# Fitting a nanobody to a Psychrobacter glutaredoxin family protein

A helical methionine, flanked by alanines and another methionine, marks a hydrophobic patch on the target, a glutaredoxin family protein from Psychrobacter. Around the patch lie polar loops and exposed backbone.

Target sequence: MYDDNIEVLRARVIAASTSLNSTENNNQWWLLGTSGCHLCDIAEQILAQFQSVQPITYQNVDIAEFDEALMMDFATSIPVILTPSKRLDYPFSVMDLQQLLAHN

Starting nanobody (VHH) sequence: QVQLVETGGGLVQAGGSLRLSCAASGNISSFNRMGWYRQAPGKQRELVAAIFRSGSTEYADSVQGRFTISRDNAKNAVYLQMNSLTPEDTAVYFCNAIRIDRSSGPPIYPYWGQGTQVTVSS

Predicted structure:
């Protein structure tokens, strides 16, 4: 029985997001967040630091685009990094991102 | 508390146009999504159009190309321009706004207007 399976969760996010309707690289990392979220801004800064030493790419996904049920699943957890295989909820550091990349 | 008030509903012939307005008592620039929903008798409320804080928009398939949502932050208002109306557009139209703040409790706070009736005669 699949429950909170990352593959299923990514499919739900793709279906619910207008910014991902023309997704060209489903192997990217996503940063789930929303406008006016201070912690989401901090997460972007941490990712920028990580990108200076690792050639990763990510796409911002605004949970405000989601249906209410899916929005509720993330609203208390954002910012969230969703990779093709892993979920990482804030708080996280550059070290946590290194571990995330190593286990991907 | 933010209040949302809809105006501009009424009776219109098929093929006609109406412009709905939603005035907010608070600063609309803080909402992550604002939009219009409609509910016909005996049906569930459905999304018609949404505008996001980024300025991006989304429309139900049934209204794409006929309806336009817009936002005026200076007037604290959201508008729905409805063209080429058909009797199937007859419904009560509700303004909706959603604020997302993980630190509040509730982290998603929806605001709803009282609704305005739109009736399209054949």
């Amino acid at each position: 029985m699949y429950d909170d399976n990352i593959e299923v969760l990514r499919a739900r996010v793709i279906a619910a997001s207008t910014s991902l309707n023309s997704t060209e690289n489903n192997n990217q990392w996503w940063l789930l967040g929303t406008s006016g979220c201070h912690l989401c801004d901090i997460a972007e800064q941490i990712l920028a630091q990580f990108q200076s030493v690792q050639p990763i790419t990510y796409q911002n996904v605004d949970i405000a685009e989601f249906d209410e049920a899916l929005m509720m699943d993330f609203a208390t957890s954002i910012p969230v990094i969703l990779t093709p295989s892993k979920r990482l909820d804030y708080p996280f550091s550059v070290m946590d991102l290194q571990q995330l990349l190593a286990h991907n | 508390q933010v209040q949302l008030v809809e105006t501009g509903g009424g009776l219109v012939q098929a093929g006609g146009s109406l412009r709905l307005s939603c005035a907010a008592s608070g600063n609309i620039s803080s909402f992550n999504r604002m939009g219009w929903y409609r509910q016909a008798p005996g049906k569930q409320r459905e999304l018609v159009a949404a505008i996001f804080r980024s300025g991006s928009t989304e429309y139900a398939d049934s209204v794409q190309g006929r309806f336009t949502i817009s936002r005026d932050n200076a007037k604290n208002a959201v508008y729905l321009q409805m063209n080429s109306l058909t009797p199937e557009d007859t419904a009560v139209y509700f303004c909706n706004a959603i604020r997302i703040d993980r630190s509040s409790g509730p982290p998603i706070y929806p605001y709803w207007g009282q609704g305005t009736q739109v009736t399209v005669s054949s």

Every structure and binding effect described here is computed, not measured. Numbering runs sequentially along each chain and follows no antibody scheme.

At the start, the binder's CDR3 loop sets Ile98, Ile100 and Ile108 against target Met71, while its Arg102 reaches the target's backbone. CDR1 and CDR2 meet target Thr18, Thr34, Ser35, Ala64 and Glu65. Each trial alters the template, meaning the best design so far, and is compared with it.

## Trial 1

How would binding shift if the binder took on I98L/P107R? It is predicted to weaken sharply.

In the template's CDR3, Ile98 touches target Met71, and Pro107 rests against target Ala75 and Thr76. The variant cannot be placed reliably. A long, charged arginine may fit poorly where a compact proline sits, but either substitution could be responsible.

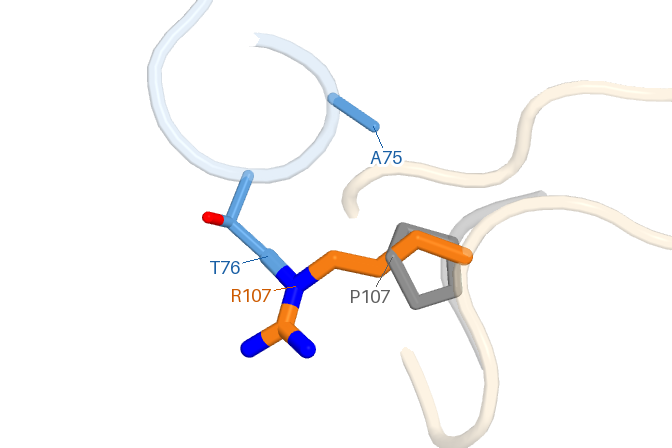
P107R is shown beside target Ala75 and Thr76, with the old side chain gray, the new one orange and target residues blue. Each close-up shows one of several predicted models, with close polar atoms joined by dashes; the discussion ignores those that don't recur across predictions.

## Trial 2

Suppose someone swaps in N32S/F52L/I100V. Is that an upgrade for binding? No, a predicted downgrade.

Binder Asn32 hydrogen-bonds to target Thr34 and the Ser35 backbone. Binder Phe52 covers target Ala64 and Glu65, and binder Ile100 nestles among target Thr34, Ile63, Ala64 and Met71. Shrinking all three may loosen the fit, though no dependable pose shows this.

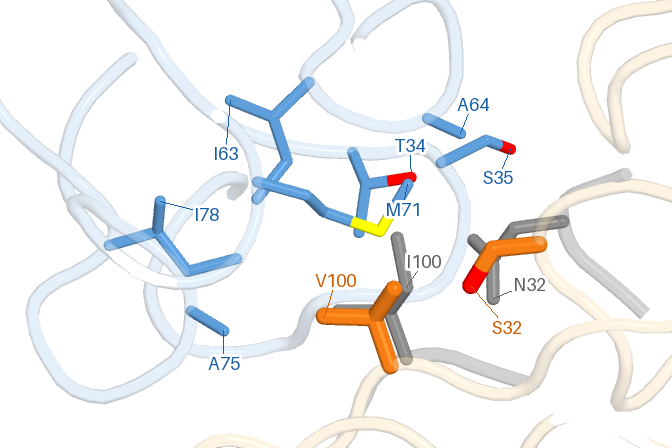
I100V and N32S appear with target residues including Thr34, Ser35, Ile63 and Met71.

## Trial 3

What is the net effect of altering the template to R33M/F52G? A large loss in predicted binding.

Binder Arg33, in CDR1, donates a hydrogen bond to the backbone of target Ala64, which a methionine side chain cannot do. Glycine also removes the ring lying over that alanine. The variant's placement is uncertain, so this explanation rests on the old contacts.

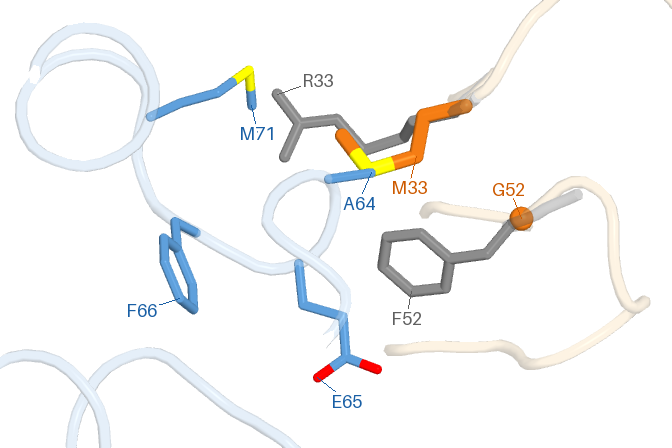
R33M/F52G is laid onto the template's pose near target Ala64, Glu65 and Phe66.

## Trial 4

How would binding respond to R53K/S56R/G105R? It is expected to strengthen, and this variant becomes the template.

In the binder's CDR2, Ser56 has no steady contact, whereas Arg56 reaches target Glu65 and forms a salt bridge. Binder Lys53 still touches target Ser35 but loses arginine's bond to its backbone, and binder position 105 stays unengaged. The new charge pair is a plausible cause, though it is not tested alone.

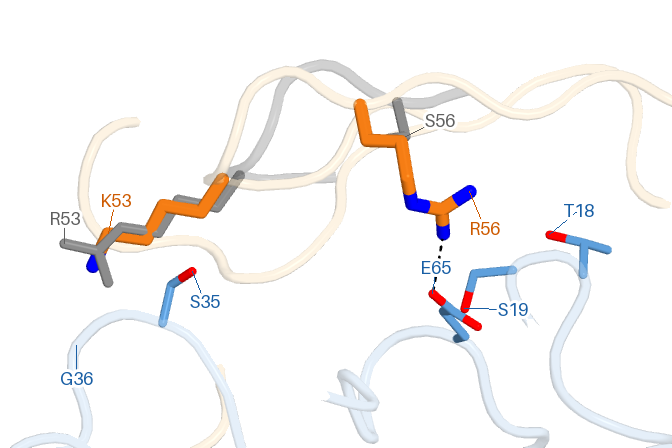
R53K and S56R are shown with target Thr18, Ser35 and Glu65.

## Trial 5

Would swapping in F52K/R56S be an upgrade? No, the prediction is a steep downgrade.

Binder Lys52 keeps contact with target Glu65 but leaves Ala64, and binder Ser56 gives up the salt bridge. Binder Ile100 also loses target Met71, which suggests that disturbing CDR2 can loosen the hydrophobic contacts of CDR3.

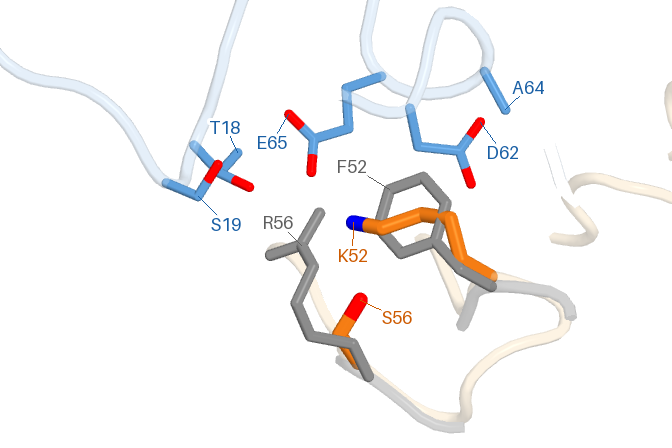
F52K/R56S appears beside target Asp62, Ala64 and Glu65.

## Trial 6

What is the net effect of R56S/E58T/R102G? Computed binding falls heavily.

The template's Arg56 pairs with target Glu65, and its Glu58 hydrogen-bonds to target Thr18. Its Arg102 lies against target Leu39 and Thr76 and bonds to the Thr76 and Ile78 backbone. The smaller replacements probably cannot span these gaps, and no trustworthy pose emerges.

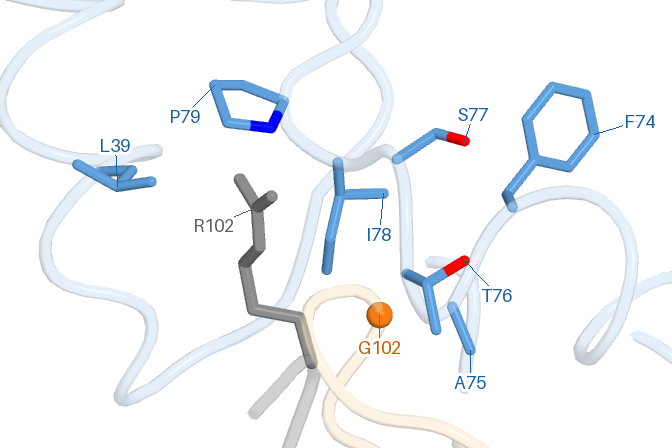
R102G is overlaid on the template's pose, near target Leu39, Thr76 and Ile78.

## Trial 7

How would binding shift with R33W/F52R/I108W? It is predicted to become much weaker.

Binder Arg33 and Phe52 both lie against target Ala64, while binder Ile108 fits against target Met71, Met72 and Ala75. Bulky tryptophans may crowd these helical surfaces, and the arginine puts charge where a nonpolar ring sits. The new contacts remain unresolved.

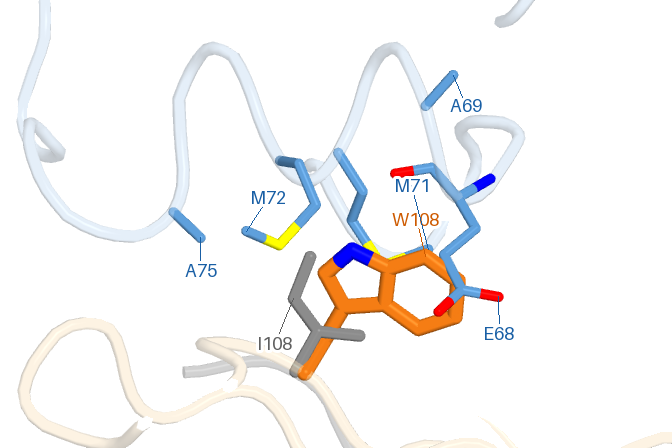
I108W is laid onto the template's pose beside target Met71, Met72 and Ala75.

## Trial 8

Suppose the binder receives R56S/E58K/P110A. Is that an upgrade? Yes, a predicted one, and all three substitutions enter the template.

Binder Lys58 trades glutamate's hydrogen bond to target Thr18 for bonds to the Ala16 and Glu65 backbone, while still touching Thr18. Lysine's amine suits backbone carbonyls, which may outweigh losing the salt bridge from binder Arg56. Binder Ala110 gives up only a glancing contact with target Glu68, and binder Arg102 now also presses against target Ile78.

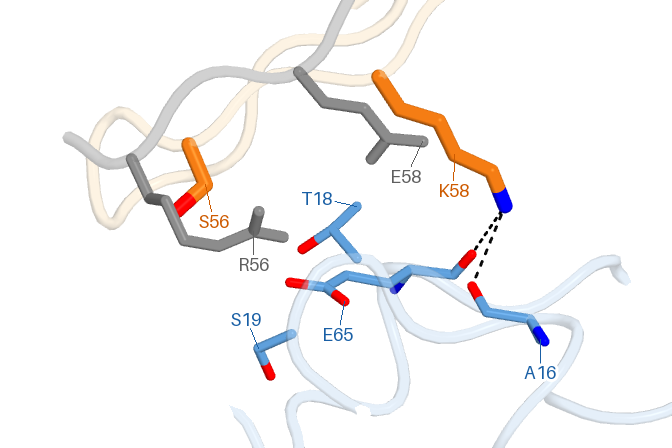
E58K and R56S are shown with target Ala16, Thr18, Ser19 and Glu65.

## Trial 9

What does N32R/I98V/I100V do on balance? It brings a loss in predicted binding.

The nanobody adopts a different pose. Its residue 32 leaves target Thr34 and Ser35 for Met72 and a salt bridge with Glu68. Its residue 98 moves from target Met71 to Met72 and Ala75, and its Val100 retains only target Met71. The new bridge apparently does not repay the lost fit.

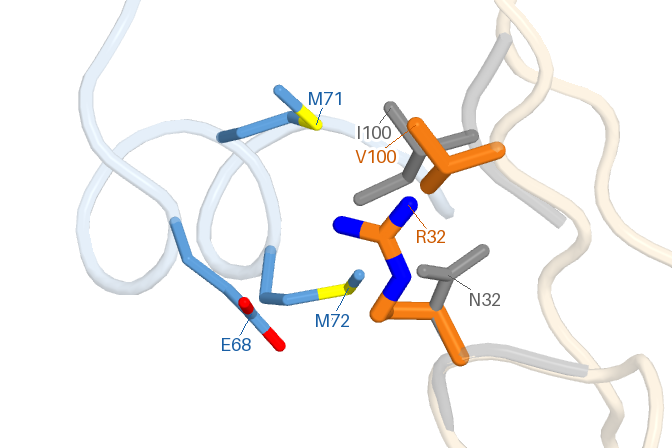
I100V and N32R appear near target Glu68, Met71 and Met72, with the old binder laid onto the new pose.

## Trial 10

How would binding change if the binder took on F52K/P107G/I108L? It is expected to weaken greatly.

Binder Lys52 forms a salt bridge with target Glu65 but again abandons Ala64. Binder Gly107 only grazes target Ala75 and Thr76, whereas proline lies against both and Met72. Binder Leu108 keeps isoleucine's partners and adds target Glu68, while binder Lys58 loses its bond to target Ala16. Lost nonpolar contact and a more flexible CDR3 may outweigh the gains.

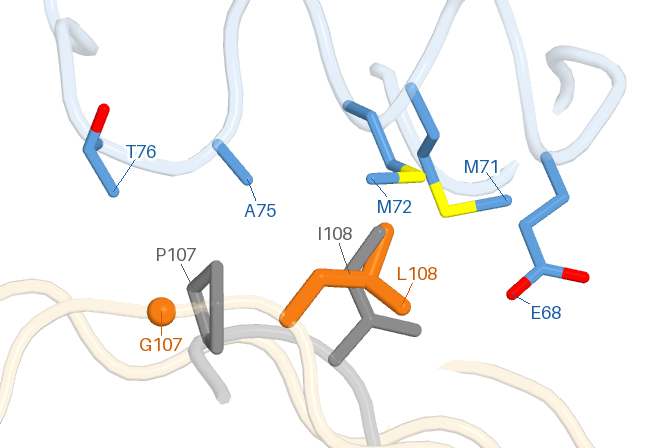
I108L and P107G are shown along target Met71, Met72, Ala75 and Thr76.

## Trial 11

Is swapping in F52V/R102K/A110T an upgrade? No, it is predicted to be more of a wash, and the template stays.

Binder Val52 still covers target Ala64 and Glu65. Binder Lys102 keeps target Leu39, Thr76 and the Ile78 backbone bond, but loses the Thr76 backbone bond. Binder Thr110 and Asn32 gain hydrogen bonds to target Glu68 and Ser35, respectively. Modest gains and losses may cancel.

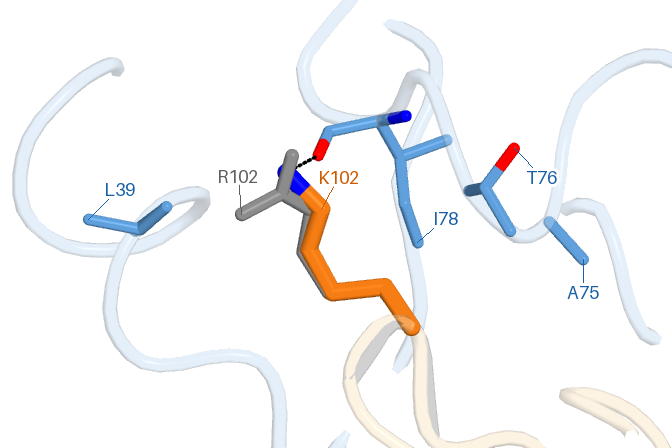
R102K appears among target Leu39, Ala75, Thr76 and Ile78.

## Trial 12

What is the net effect of R102F/P107L/I108P? A severe loss in modelled binding.

Phenylalanine cannot replace the hydrogen bonds from binder Arg102 to the target's backbone. Moving the proline from binder position 107 to 108 may also reshape the stretch facing target Met72 and Ala75. Without a credible pose, both ideas remain inferences.

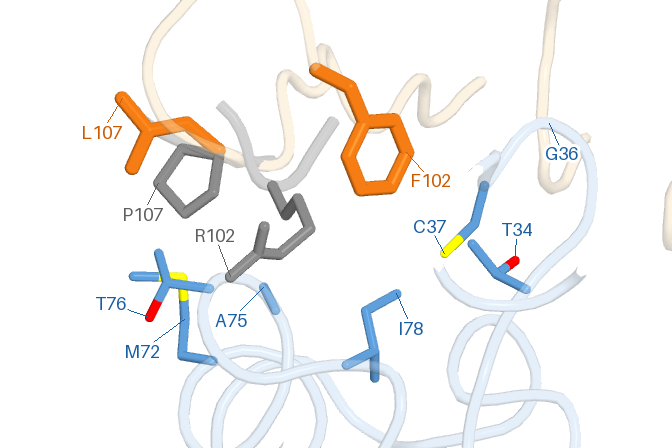
R102F and P107L are overlaid on the template's pose near target Ala75, Thr76 and Ile78.

## Trial 13

How would binding shift under F52Y/K53E/I98F? It is predicted to weaken markedly.

Binder Tyr52 still meets target Ala64 and Glu65, binder Glu53 still meets target Ser35, and binder Phe98 touches target Glu68 as well as Met71. Binder Lys58 loses its bond to the target's Glu65 backbone. These small changes do not readily explain so large a drop.

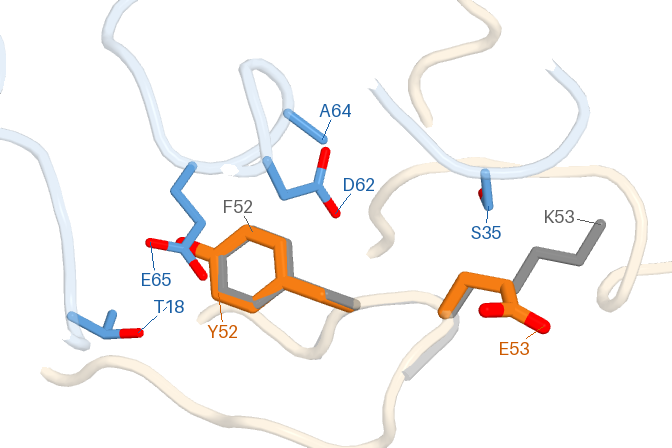
F52Y and K53E are shown with target Ser35, Asp62, Ala64 and Glu65.

## Trial 14

Suppose F31L/S56R goes in. Is that an upgrade? Yes, predicted binding improves, and the variant becomes the template.

Replacing the unengaged serine, binder Arg56 now hydrogen-bonds to target Thr18 and lies along Thr18 and Ser19. Its partners differ from those in trial 4, perhaps because binder Lys58 now sits by target Glu65. Binder Asn32 gains a bond to target Ser35. Binder residue 31 has no steady contact in either form, though it could act indirectly.

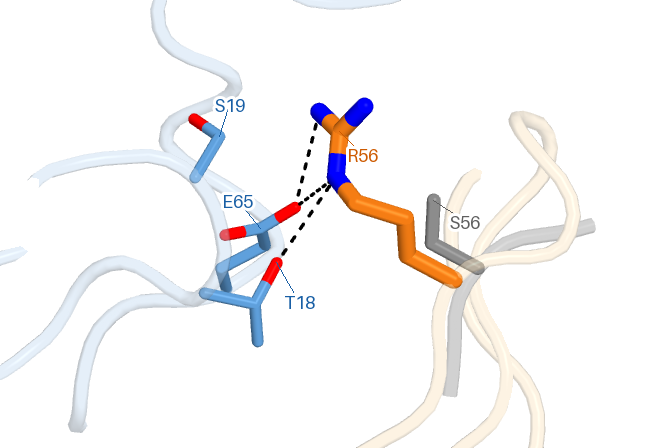
S56R appears beside target Thr18, Ser19 and Glu65.

## Trial 15

What is the net result of altering the template to F52I/R102N? A loss in computed binding.

Binder Ile52 keeps target Ala64 and Glu65 and adds Asp62. Binder Asn102 holds target Ile78 and its backbone but no longer reaches Leu39 or Thr76. That shorter reach seems the likelier cause, despite new contacts from binder Arg56 and Arg105.

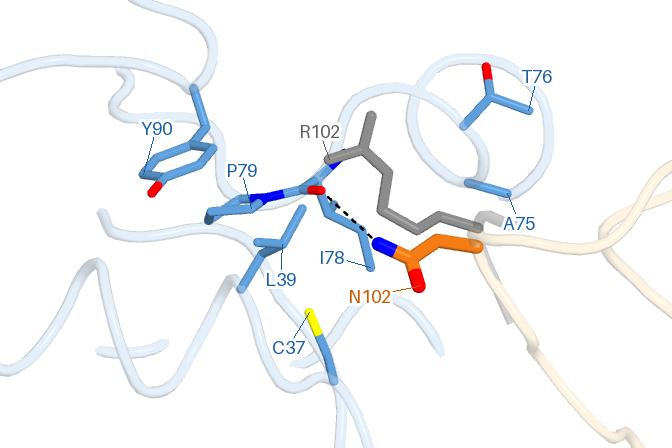
R102N is shown with target Leu39, Thr76 and Ile78.

## Trial 16

How would binding move if the binder took on R33M/K53H/R102S? It is expected to weaken drastically.

Binder Met33 loses arginine's bonds to the backbone of target Ala64 and Phe66, and binder Ser102 merely brushes target Ala75, Thr76 and Ile78. Binder His53 keeps target Ser35. The pose shifts and binder Ile98 leaves target Met71, suggesting that the arginines help hold the nanobody in position.

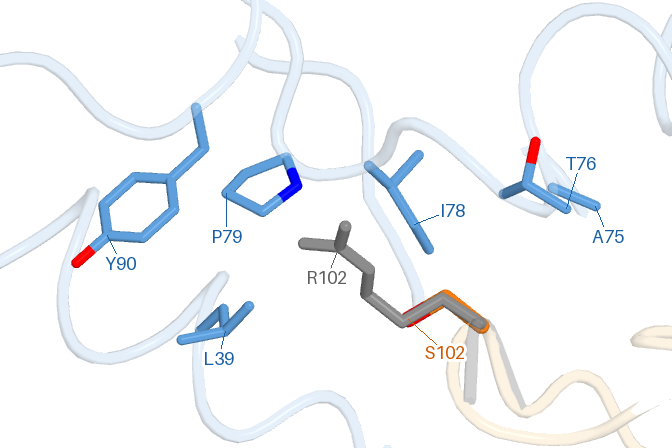
R102S appears near target Leu39, Ala75, Thr76 and Ile78.

## Trial 17

Would R56L/I100H be an upgrade? No, a major downgrade is predicted.

Leucine cannot reproduce the hydrogen bond from binder Arg56 to target Thr18. At binder position 100, a polar histidine ring probably suits the niche beside target Ile63, Ala64 and Met71 less well than isoleucine does. How the variant would sit is unclear.

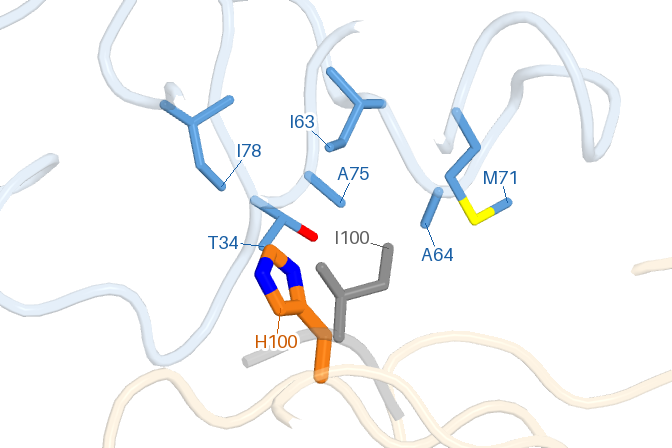
I100H is laid onto the template's pose among target Thr34, Ile63, Ala64 and Met71.

## Trial 18

What is the net effect of I98N/I108E? A large loss in predicted binding.

Binder Asn98 loses target Met71. Binder Glu108 keeps that methionine but loses target Met72 and Ala75, and brings its negative charge close to target Glu68. Binder Asn32 also drops a bond to target Ser35. Lost hydrophobic contact and charge repulsion probably both contribute.

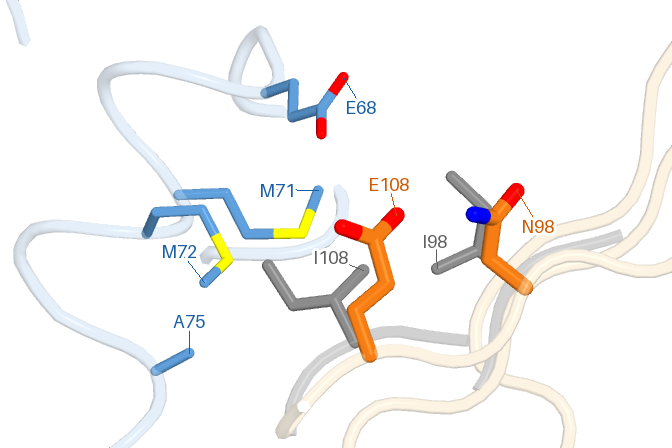
I108E and I98N are shown with target Glu68, Met71, Met72 and Ala75.

## Which design comes out ahead?

The best design is the template from trial 14, carrying F31L/R53K/S56R/E58K/G105R/P110A. It is predicted to bind far better than the starting nanobody, and its interface is modelled with confidence.

Final sequence: QVQLVETGGGLVQAGGSLRLSCAASGNISSLNRMGWYRQAPGKQRELVAAIFKSGRTKYADSVQGRFTISRDNAKNAVYLQMNSLTPEDTAVYFCNAIRIDRSSRPPIYAYWGQGTQVTVSS

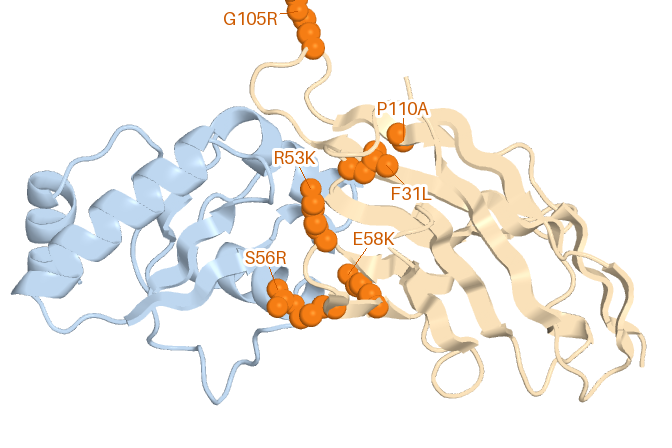
The whole final complex is shown with the target pale blue, the binder pale orange and side chains that differ from the start as orange spheres.

## What does this target want from a binder?

The predictions favor a hydrophobic CDR3 face, with binder Ile98, Ile100 and Ile108 around target Met71 and binder Pro107 against target Ala75 and Thr76. Every variant that alters this face fares worse, even with conservative replacements, although none tests a single substitution alone.

Beside that face, they favor hydrogen-bond donors that reach the target's backbone: binder Asn32 at target Ser35, binder Arg33 at target Ala64 and Phe66, and binder Arg102 at target Thr76 and Ile78. Binder position 102 seems to need length and positive charge, since lysine is the only replacement seen without a loss. Binder position 52 suits a nonpolar side chain over target Ala64, with valine apparently able to stand in for phenylalanine.

The room for predicted improvement seems to lie in CDR2. Every gain includes a new long, positive side chain at binder position 56 or 58, facing target Ala16, Thr18, Ser19 or Glu65.

The predictions argue against polar or bulky residues on the hydrophobic face, acidic ones near target Glu68, and short ones at binder position 102. They also discourage accepting a new salt bridge at the cost of the existing nonpolar fit.